# A two-helix minibinder against an Activator of Hsp90 ATPase homologue domain

This site asks one small protein to complement several kinds of surface: strands that expose backbone and aromatic rings, and helices where acidic and basic side chains sit close together. The target is an Activator of Hsp90 ATPase homologue 1/2-like C-terminal domain-containing protein from Alphaproteobacteria. The binder has 82 residues, forming two helices joined by an acidic loop.

Target sequence: MSQILNLNLEEFYPHPLERVWQALTDPAAISEWLMPCDFQPVVGHKFTIRGNATENWRGFTHCEVLTLEAPTLMEWLWESTDIEEPTRVSFELQSFQGGTKLSLRHTGTTTRKDIESLSSGWPQKLRQLKELLFNLEC

Starting binder: DEGAKELYELLKRILKEIEKAWDELMDEVLEELKEINEDDDDDDDDFDELVEMLQLMHKFRNIFMEILYNLMEAFKEELQQQ

All structures and binding effects here are computed estimates that still need testing at the bench. Each step swaps binder residues in the baseline, meaning the best design so far.

## Helix 1 and the loop near target R112

Step 1. Here's what E38D does to this binder: it leaves predicted affinity about the same. At the end of helix 1, E38 has no steady partner, while the shorter aspartate lies near the like charge of target E55. Binder Q55 also stops packing on target L7. Neither change registers overall, and the swap is dropped.

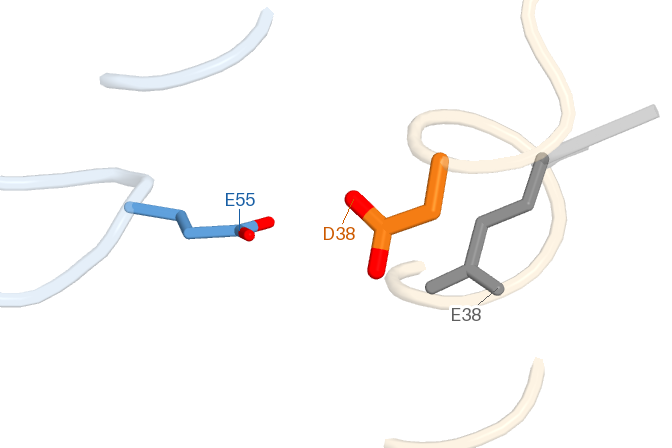
E38D near target E55, with the old binder laid onto the new pose, the old side chain gray, the new one orange and target residues blue. Here and below, any dashes link polar atoms that lie close in one sampled model; some don't hold up in repeat predictions, and the text doesn't count them.

Step 2. Entry for K12I; relative to the baseline, predicted binding is essentially unchanged. Neither lysine nor isoleucine holds a contact from this helix 1 position, so the added hydrophobic surface seems to have nothing to bury against. K12 stays.

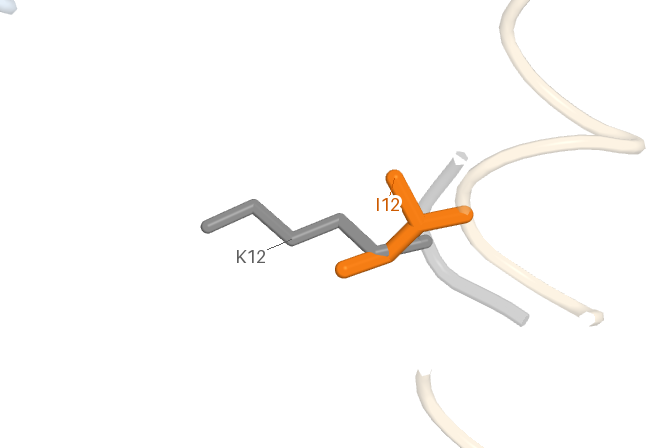
K12I, with the old binder laid onto the new pose and no target residue close enough to draw.

Step 3. Due to D44Y, the modelled interaction is undermined. At the start of helix 2, D44 has a backbone hydrogen bond to target R112; with tyrosine, the binder cannot be placed reliably. A small acid may suit this basic neighbourhood better than a bulky ring, though no dependable structure shows it. D44 stays.

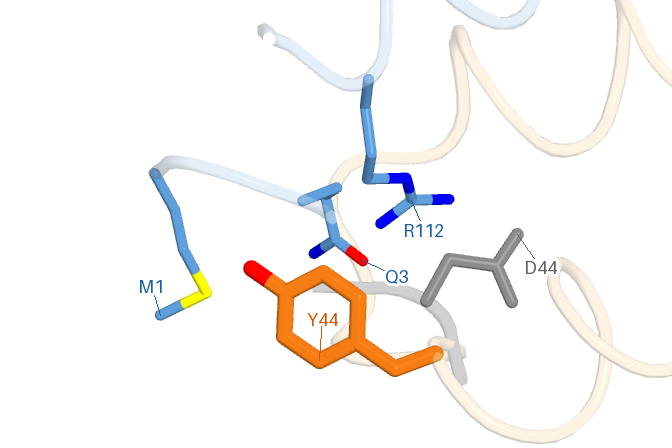
D44Y with target M1, Q3 and R112.

Step 4. Here's what D42V does: it raises predicted affinity. Loop residue D42 has no steady contact, whereas V42 makes a backbone hydrogen bond to target R112, and binder D44 gains a hydrogen bond to target Q3. Because the bond at 42 uses backbone, valine probably acts by shaping the loop or easing its crowded negative charge. This becomes the baseline.

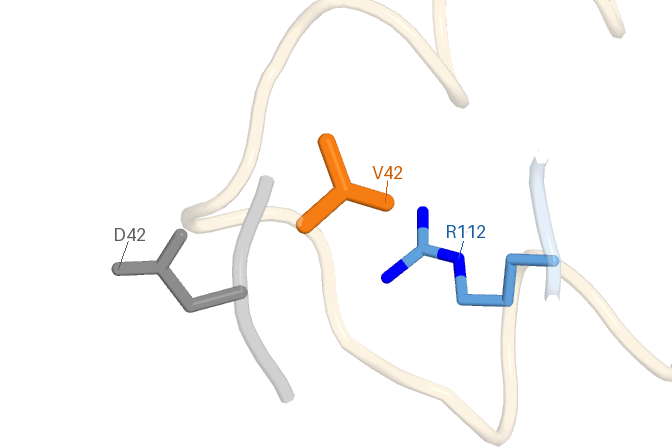
D42V and target R112, with the old binder laid onto the new pose.

## The target's strands and R127

Step 5. Entry for M26E, N70I and E73L; predicted binding improves greatly. On helix 1, E26 forms a salt bridge with target R127 where methionine had no partner. On helix 2, N70 only grazes target Q97 and E73 has no steady contact. Their replacements fit a largely nonpolar patch: I70 packs on target F12, F96 and Q97, and L73 on target F12, P14 and G98.

Binder K12 and K16 also reach target F134, and K12 pairs with target E137, while binder L30 leaves target S119. Burying nonpolar surface and pairing charges are both plausible causes, but no swap is tested alone. All three enter the baseline.

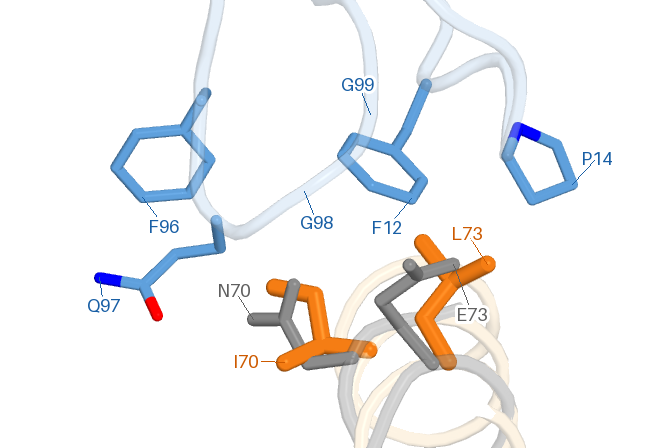
E73L and N70I with target F12, P14, F96, Q97, G98 and G99, the old binder laid onto the new pose.

Step 6. Due to D39Y, Q55R and N62E, the predicted interaction weakens. In the loop, Y39 loses the aspartate's faint contact with target R112. On helix 2, binder Q55 packs on target L7 and bonds to the backbone of target N8, and arginine does neither. N62 bonds to the backbone of target E10, whereas E62 hardly reaches that residue, perhaps repelled by its charge. Contacts with target E116 and R112 are lost elsewhere too, and the set is discarded.

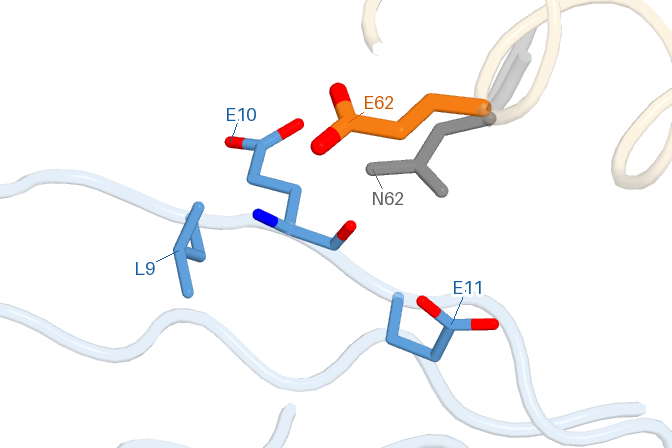
N62E with target L9, E10 and E11.

Step 7. Here's what D23E, E38D and R61M do together: they sharply lower predicted affinity. On helix 1, the longer E23 still packs on target R127 but loses the salt bridge and backbone hydrogen bond, and approaches the like charge of target E131. D38 remains near target E55. On helix 2, uncharged M61 gives up the salt bridge to target E11. Since E38D was neutral alone, the broken pairs at 23 and 61 are the likelier causes. The baseline holds.

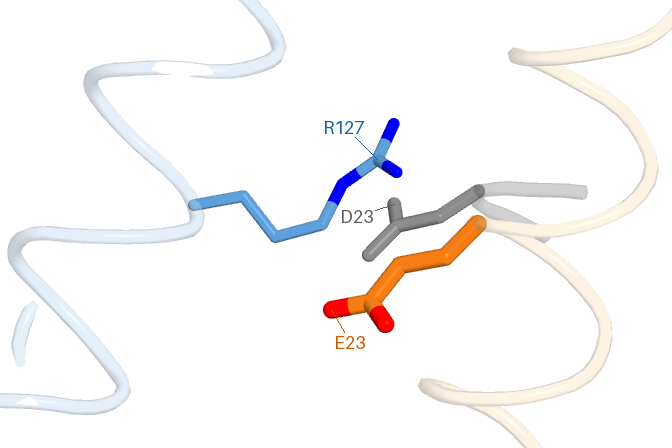
D23E with target R127.

Step 8. Entry for D27Q, D44Q, R61H and L73N; computed binding deteriorates severely. The glutamine at 27 loses the salt bridge to target R127. The one at 44 keeps a hydrogen bond to target Q3 but loses the salt bridge D44 now makes with target R112. H61 no longer pairs with target E11, and polar N73 leaves the patch at target F12, P14 and G98. Charge pairing and packing go together, so their costs cannot be separated. None is kept.

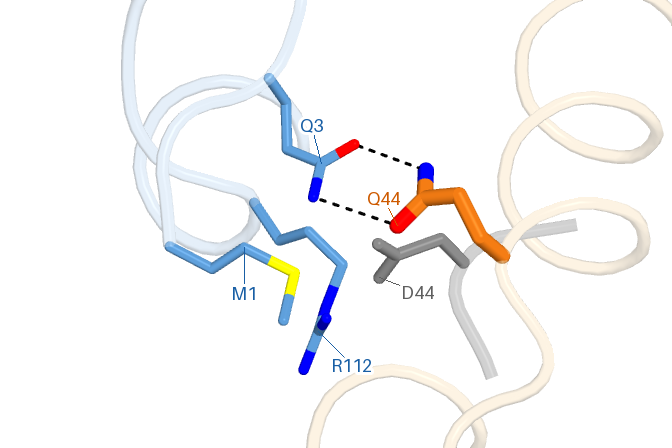
D44Q with target M1, Q3 and R112.

## The loop and the surface around target K130 and F134

Step 9. Due to D43S, the modelled interaction is reinforced. Aspartate and serine both only brush target R112 from this loop position, but binder D48 gains a hydrogen bond to target Q3. Removing another acid may let the loop and the start of helix 2 settle better, although the local contacts explain little. S43 joins the baseline.

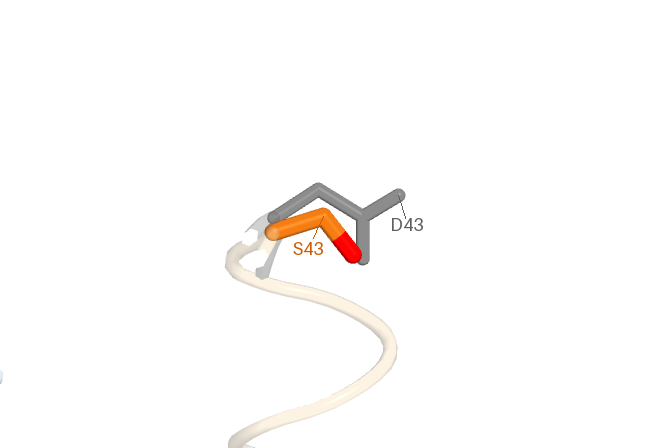
D43S, with no target residue close enough to draw.

Step 10. Here's what K16P does: it leaves predicted affinity roughly level. Proline, which usually strains a helix, loses the lysine's packing on target F134. Binder K12 lets go of target F134 and E137, and binder M72 of target P14, while binder L30 gains target Q124. These outlying lysine contacts appear dispensable, but the swap offers no gain and K16 stays.

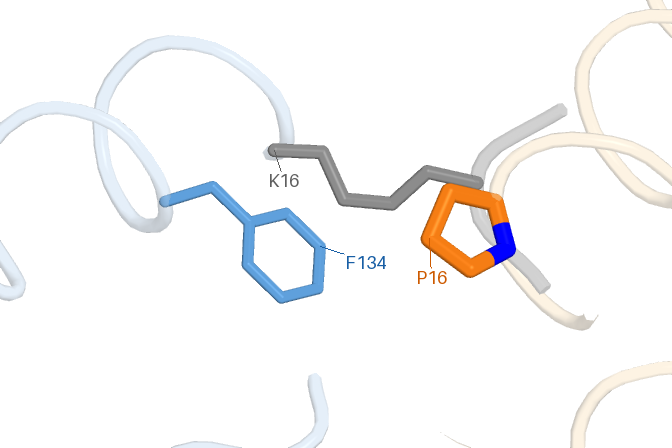
K16P with target F134.

Step 11. Entry for E19W; predicted binding falls steeply. On helix 1, E19 forms a salt bridge with target K130 despite lying near target E11. Tryptophan trades that bridge for packing on target F12, P14, K130 and F134. Meanwhile binder Y69 and K12 lose target F134, and binder I70 loses target F12. The large ring seems to compete for surface that helix 2 already covers, and a new salt bridge from binder D23 to target K130 does not compensate. E19 stays.

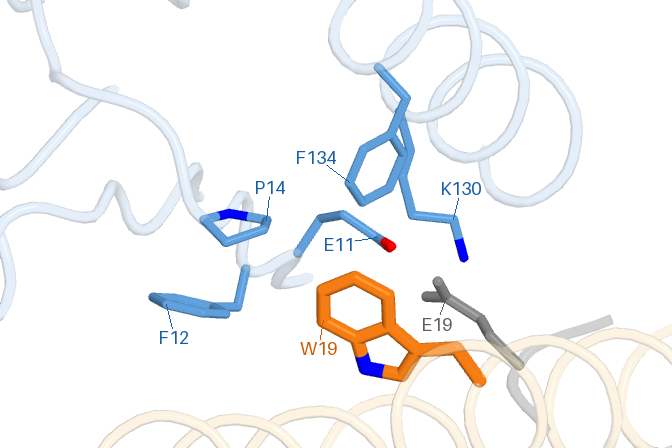
E19W with target E11, F12, P14, K130 and F134.

Step 12. Due to E19D, L33K, K34L and F47M, the predicted interaction is badly undermined. In the baseline, E19 pairs with target K130, L33 and K34 pack on target E116, and F47 on helix 2 lies against target R112, I115 and E116. The variant has no trustworthy pose. A shorter acid at 19 or disturbed packing around target E116 could be responsible, and all four swaps are dropped.

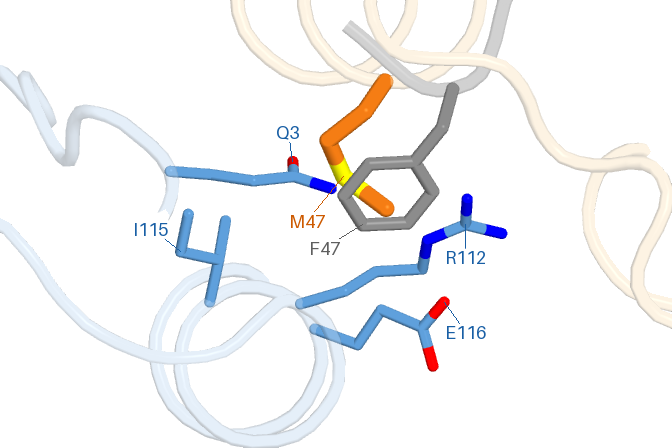
F47M with target Q3, R112, I115 and E116.

Step 13. Here's what E38D does on the current baseline: predicted affinity again holds steady. Both acids sit near target E55, so shortening the side chain leaves the like-charge pairing in place. E38 stays.

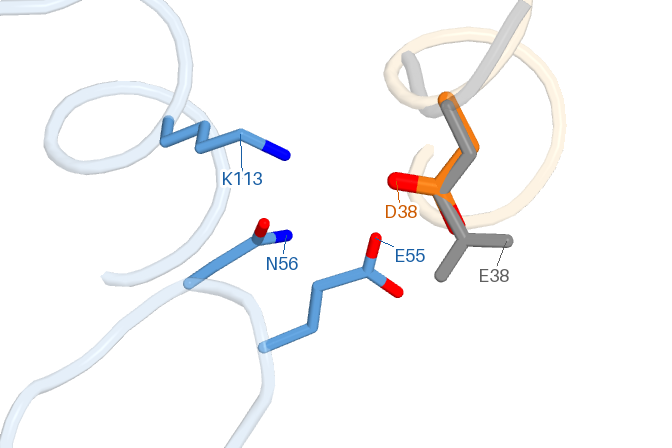
E38D with target E55, N56 and K113.

## Helix 2 and the edges of the interface

Step 14. Entry for D45E, L50A, M53L and N62V; modelled binding improves. All four lie on helix 2, and positions 45, 50 and 53 have no steady target contact before or after. V62 keeps the packing on target E10 and E11 but gives up the hydrogen bond N62 now makes to the backbone of target F12.

Elsewhere, binder I36 and N37 gain backbone hydrogen bonds to target R112, binder L30 packs on target Q124, and binder M72 leaves target P14. A small shift in how the helices sit may explain the gain, which cannot be assigned to one swap. The set becomes the baseline.

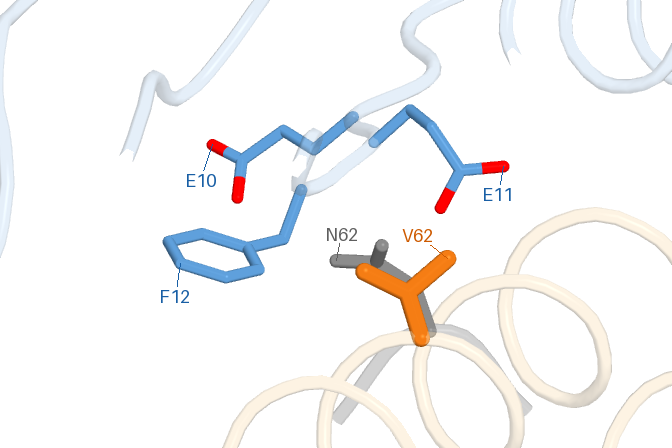
N62V with target E10, E11 and F12.

Step 15. Due to E2N, the computed interaction hardly changes. Neither residue contacts the target from the start of helix 1. Binder S43 loses a backbone hydrogen bond to target R112 without apparent cost. E2 stays.

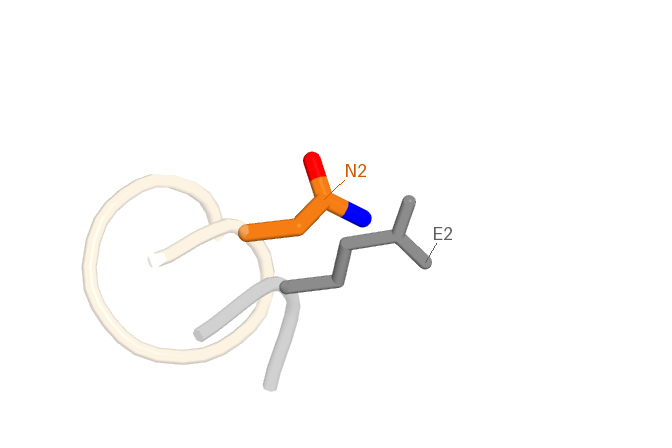
E2N, with no target residue close enough to draw.

Step 16. Here's what E38D, Y69E and A74K do: they lower predicted affinity substantially. D38 is still near target E55, and K74, where alanine had no contact, merely skims target Q97. On helix 2, Y69 spans target F12, P14 and F134; glutamate keeps only F12 of these and adds a salt bridge to target K130. Binder E19 stops packing on that lysine, and binder R61 nears the like charge of target R127. Lost aromatic packing is a likely contributor. The baseline holds.

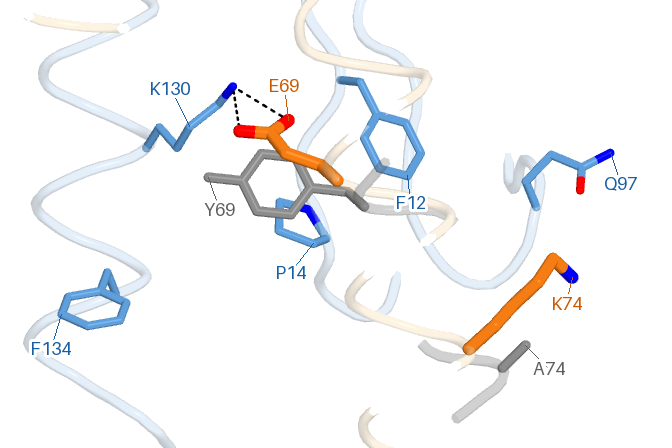
Y69E and A74K with target F12, P14, Q97, K130 and F134.

Step 17. Entry for N37T, E38D, V42A and V51E; predicted binding deteriorates. At the end of helix 1, N37 hydrogen-bonds to target R112 and packs on target E116, while threonine does neither. A42 loses the loop's backbone bond to target R112, and D38 moves clear of target E55. On helix 2, E51 gains a hydrogen bond to target S119, which valine only grazed. The looser hold on R112 may outweigh that gain, and the set is dropped.

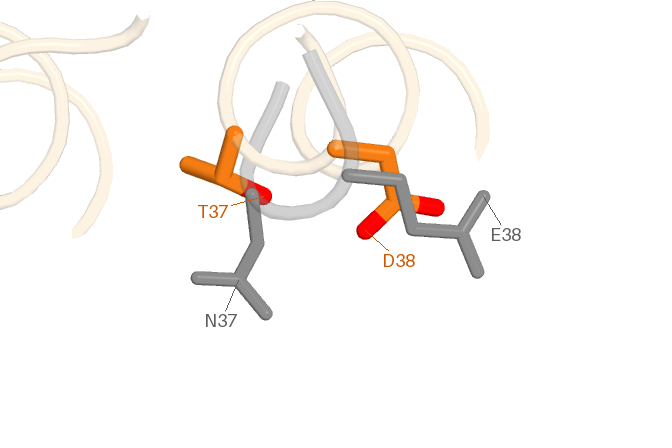
N37T and E38D, with the old binder laid onto the new pose and no target residue close enough to draw.

Step 18. Due to W22F, E28R and Y69E, the modelled interaction weakens. Helix 1 positions 22 and 28 have no steady target contact in either form. E69 again pairs with target K130 and loses target F134, but this time retains target F12 and P14. Both sets containing Y69E fare worse, suggesting that the salt bridge is a poor substitute for the ring, though the swap is never isolated. The baseline is unchanged.

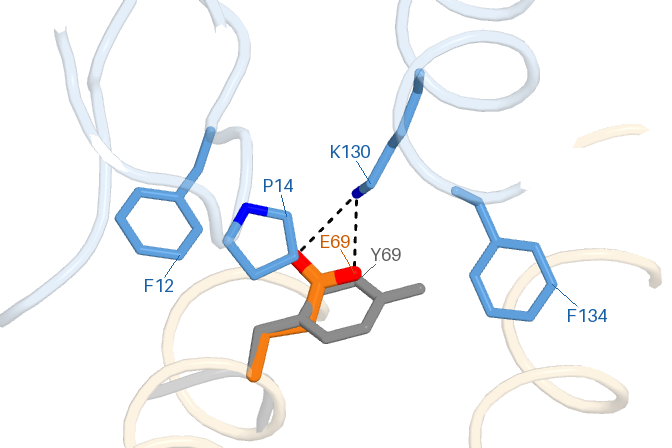
Y69E with target F12, P14, K130 and F134.

Step 19. Here's what E31K does: it leaves predicted affinity about where it was. Neither side chain engages the target from this helix 1 position, which probably explains why reversing the charge matters so little. E31 stays.

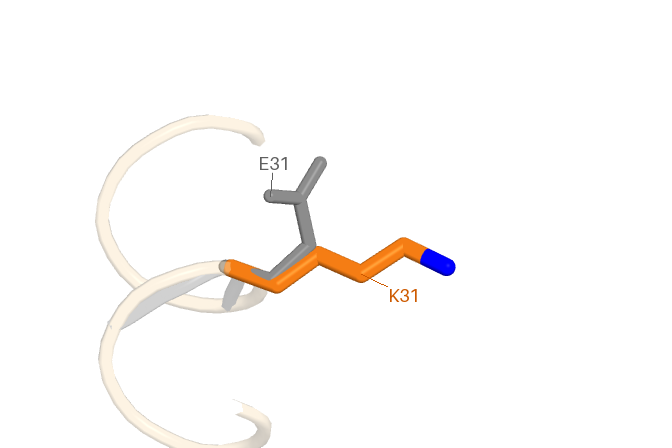
E31K, with no target residue close enough to draw.

## What this target wants from a binder

The best design is the baseline from step 14, carrying M26E, D42V, D43S, D45E, L50A, M53L, N62V, N70I and E73L. Its interface is modelled with confidence, and it is predicted to bind far better than the start.

Final binder: DEGAKELYELLKRILKEIEKAWDELEDEVLEELKEINEDDDVSDEDFDEAVELLQLMHKFRVIFMEILYILMLAFKEELQQQ

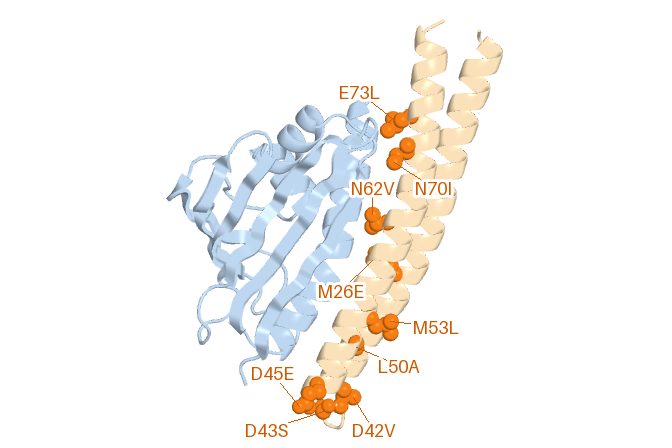
The whole final complex, with the target pale blue, the binder pale orange and side chains that differ from the start as orange spheres.

The predictions favor an aromatic ring at binder position 69 and aliphatic side chains at 70 and 73, covering the patch around target F12, P14, F96 and F134. Along the target's strands, they favor binder Q55 and H58 bonding to exposed backbone, a compact, uncharged residue at 62, and R61 pairing with target E11.

Across the target's helices, they favor acids that reach basic partners: binder E19 for target K130, and binder D23, E26 and D27 around target R127. Target R112 is held by binder N37, D44 and the backbone of a less acidic loop, with binder F47 packed alongside and binder L33 and K34 against target E116.

The predictions disfavor bulky rings at binder positions 19 and 44. Mostly on the evidence of combined swaps, they also argue against polar replacements at 69 and 73, an acid at 62, and removing the charge at 27, 44 or 61.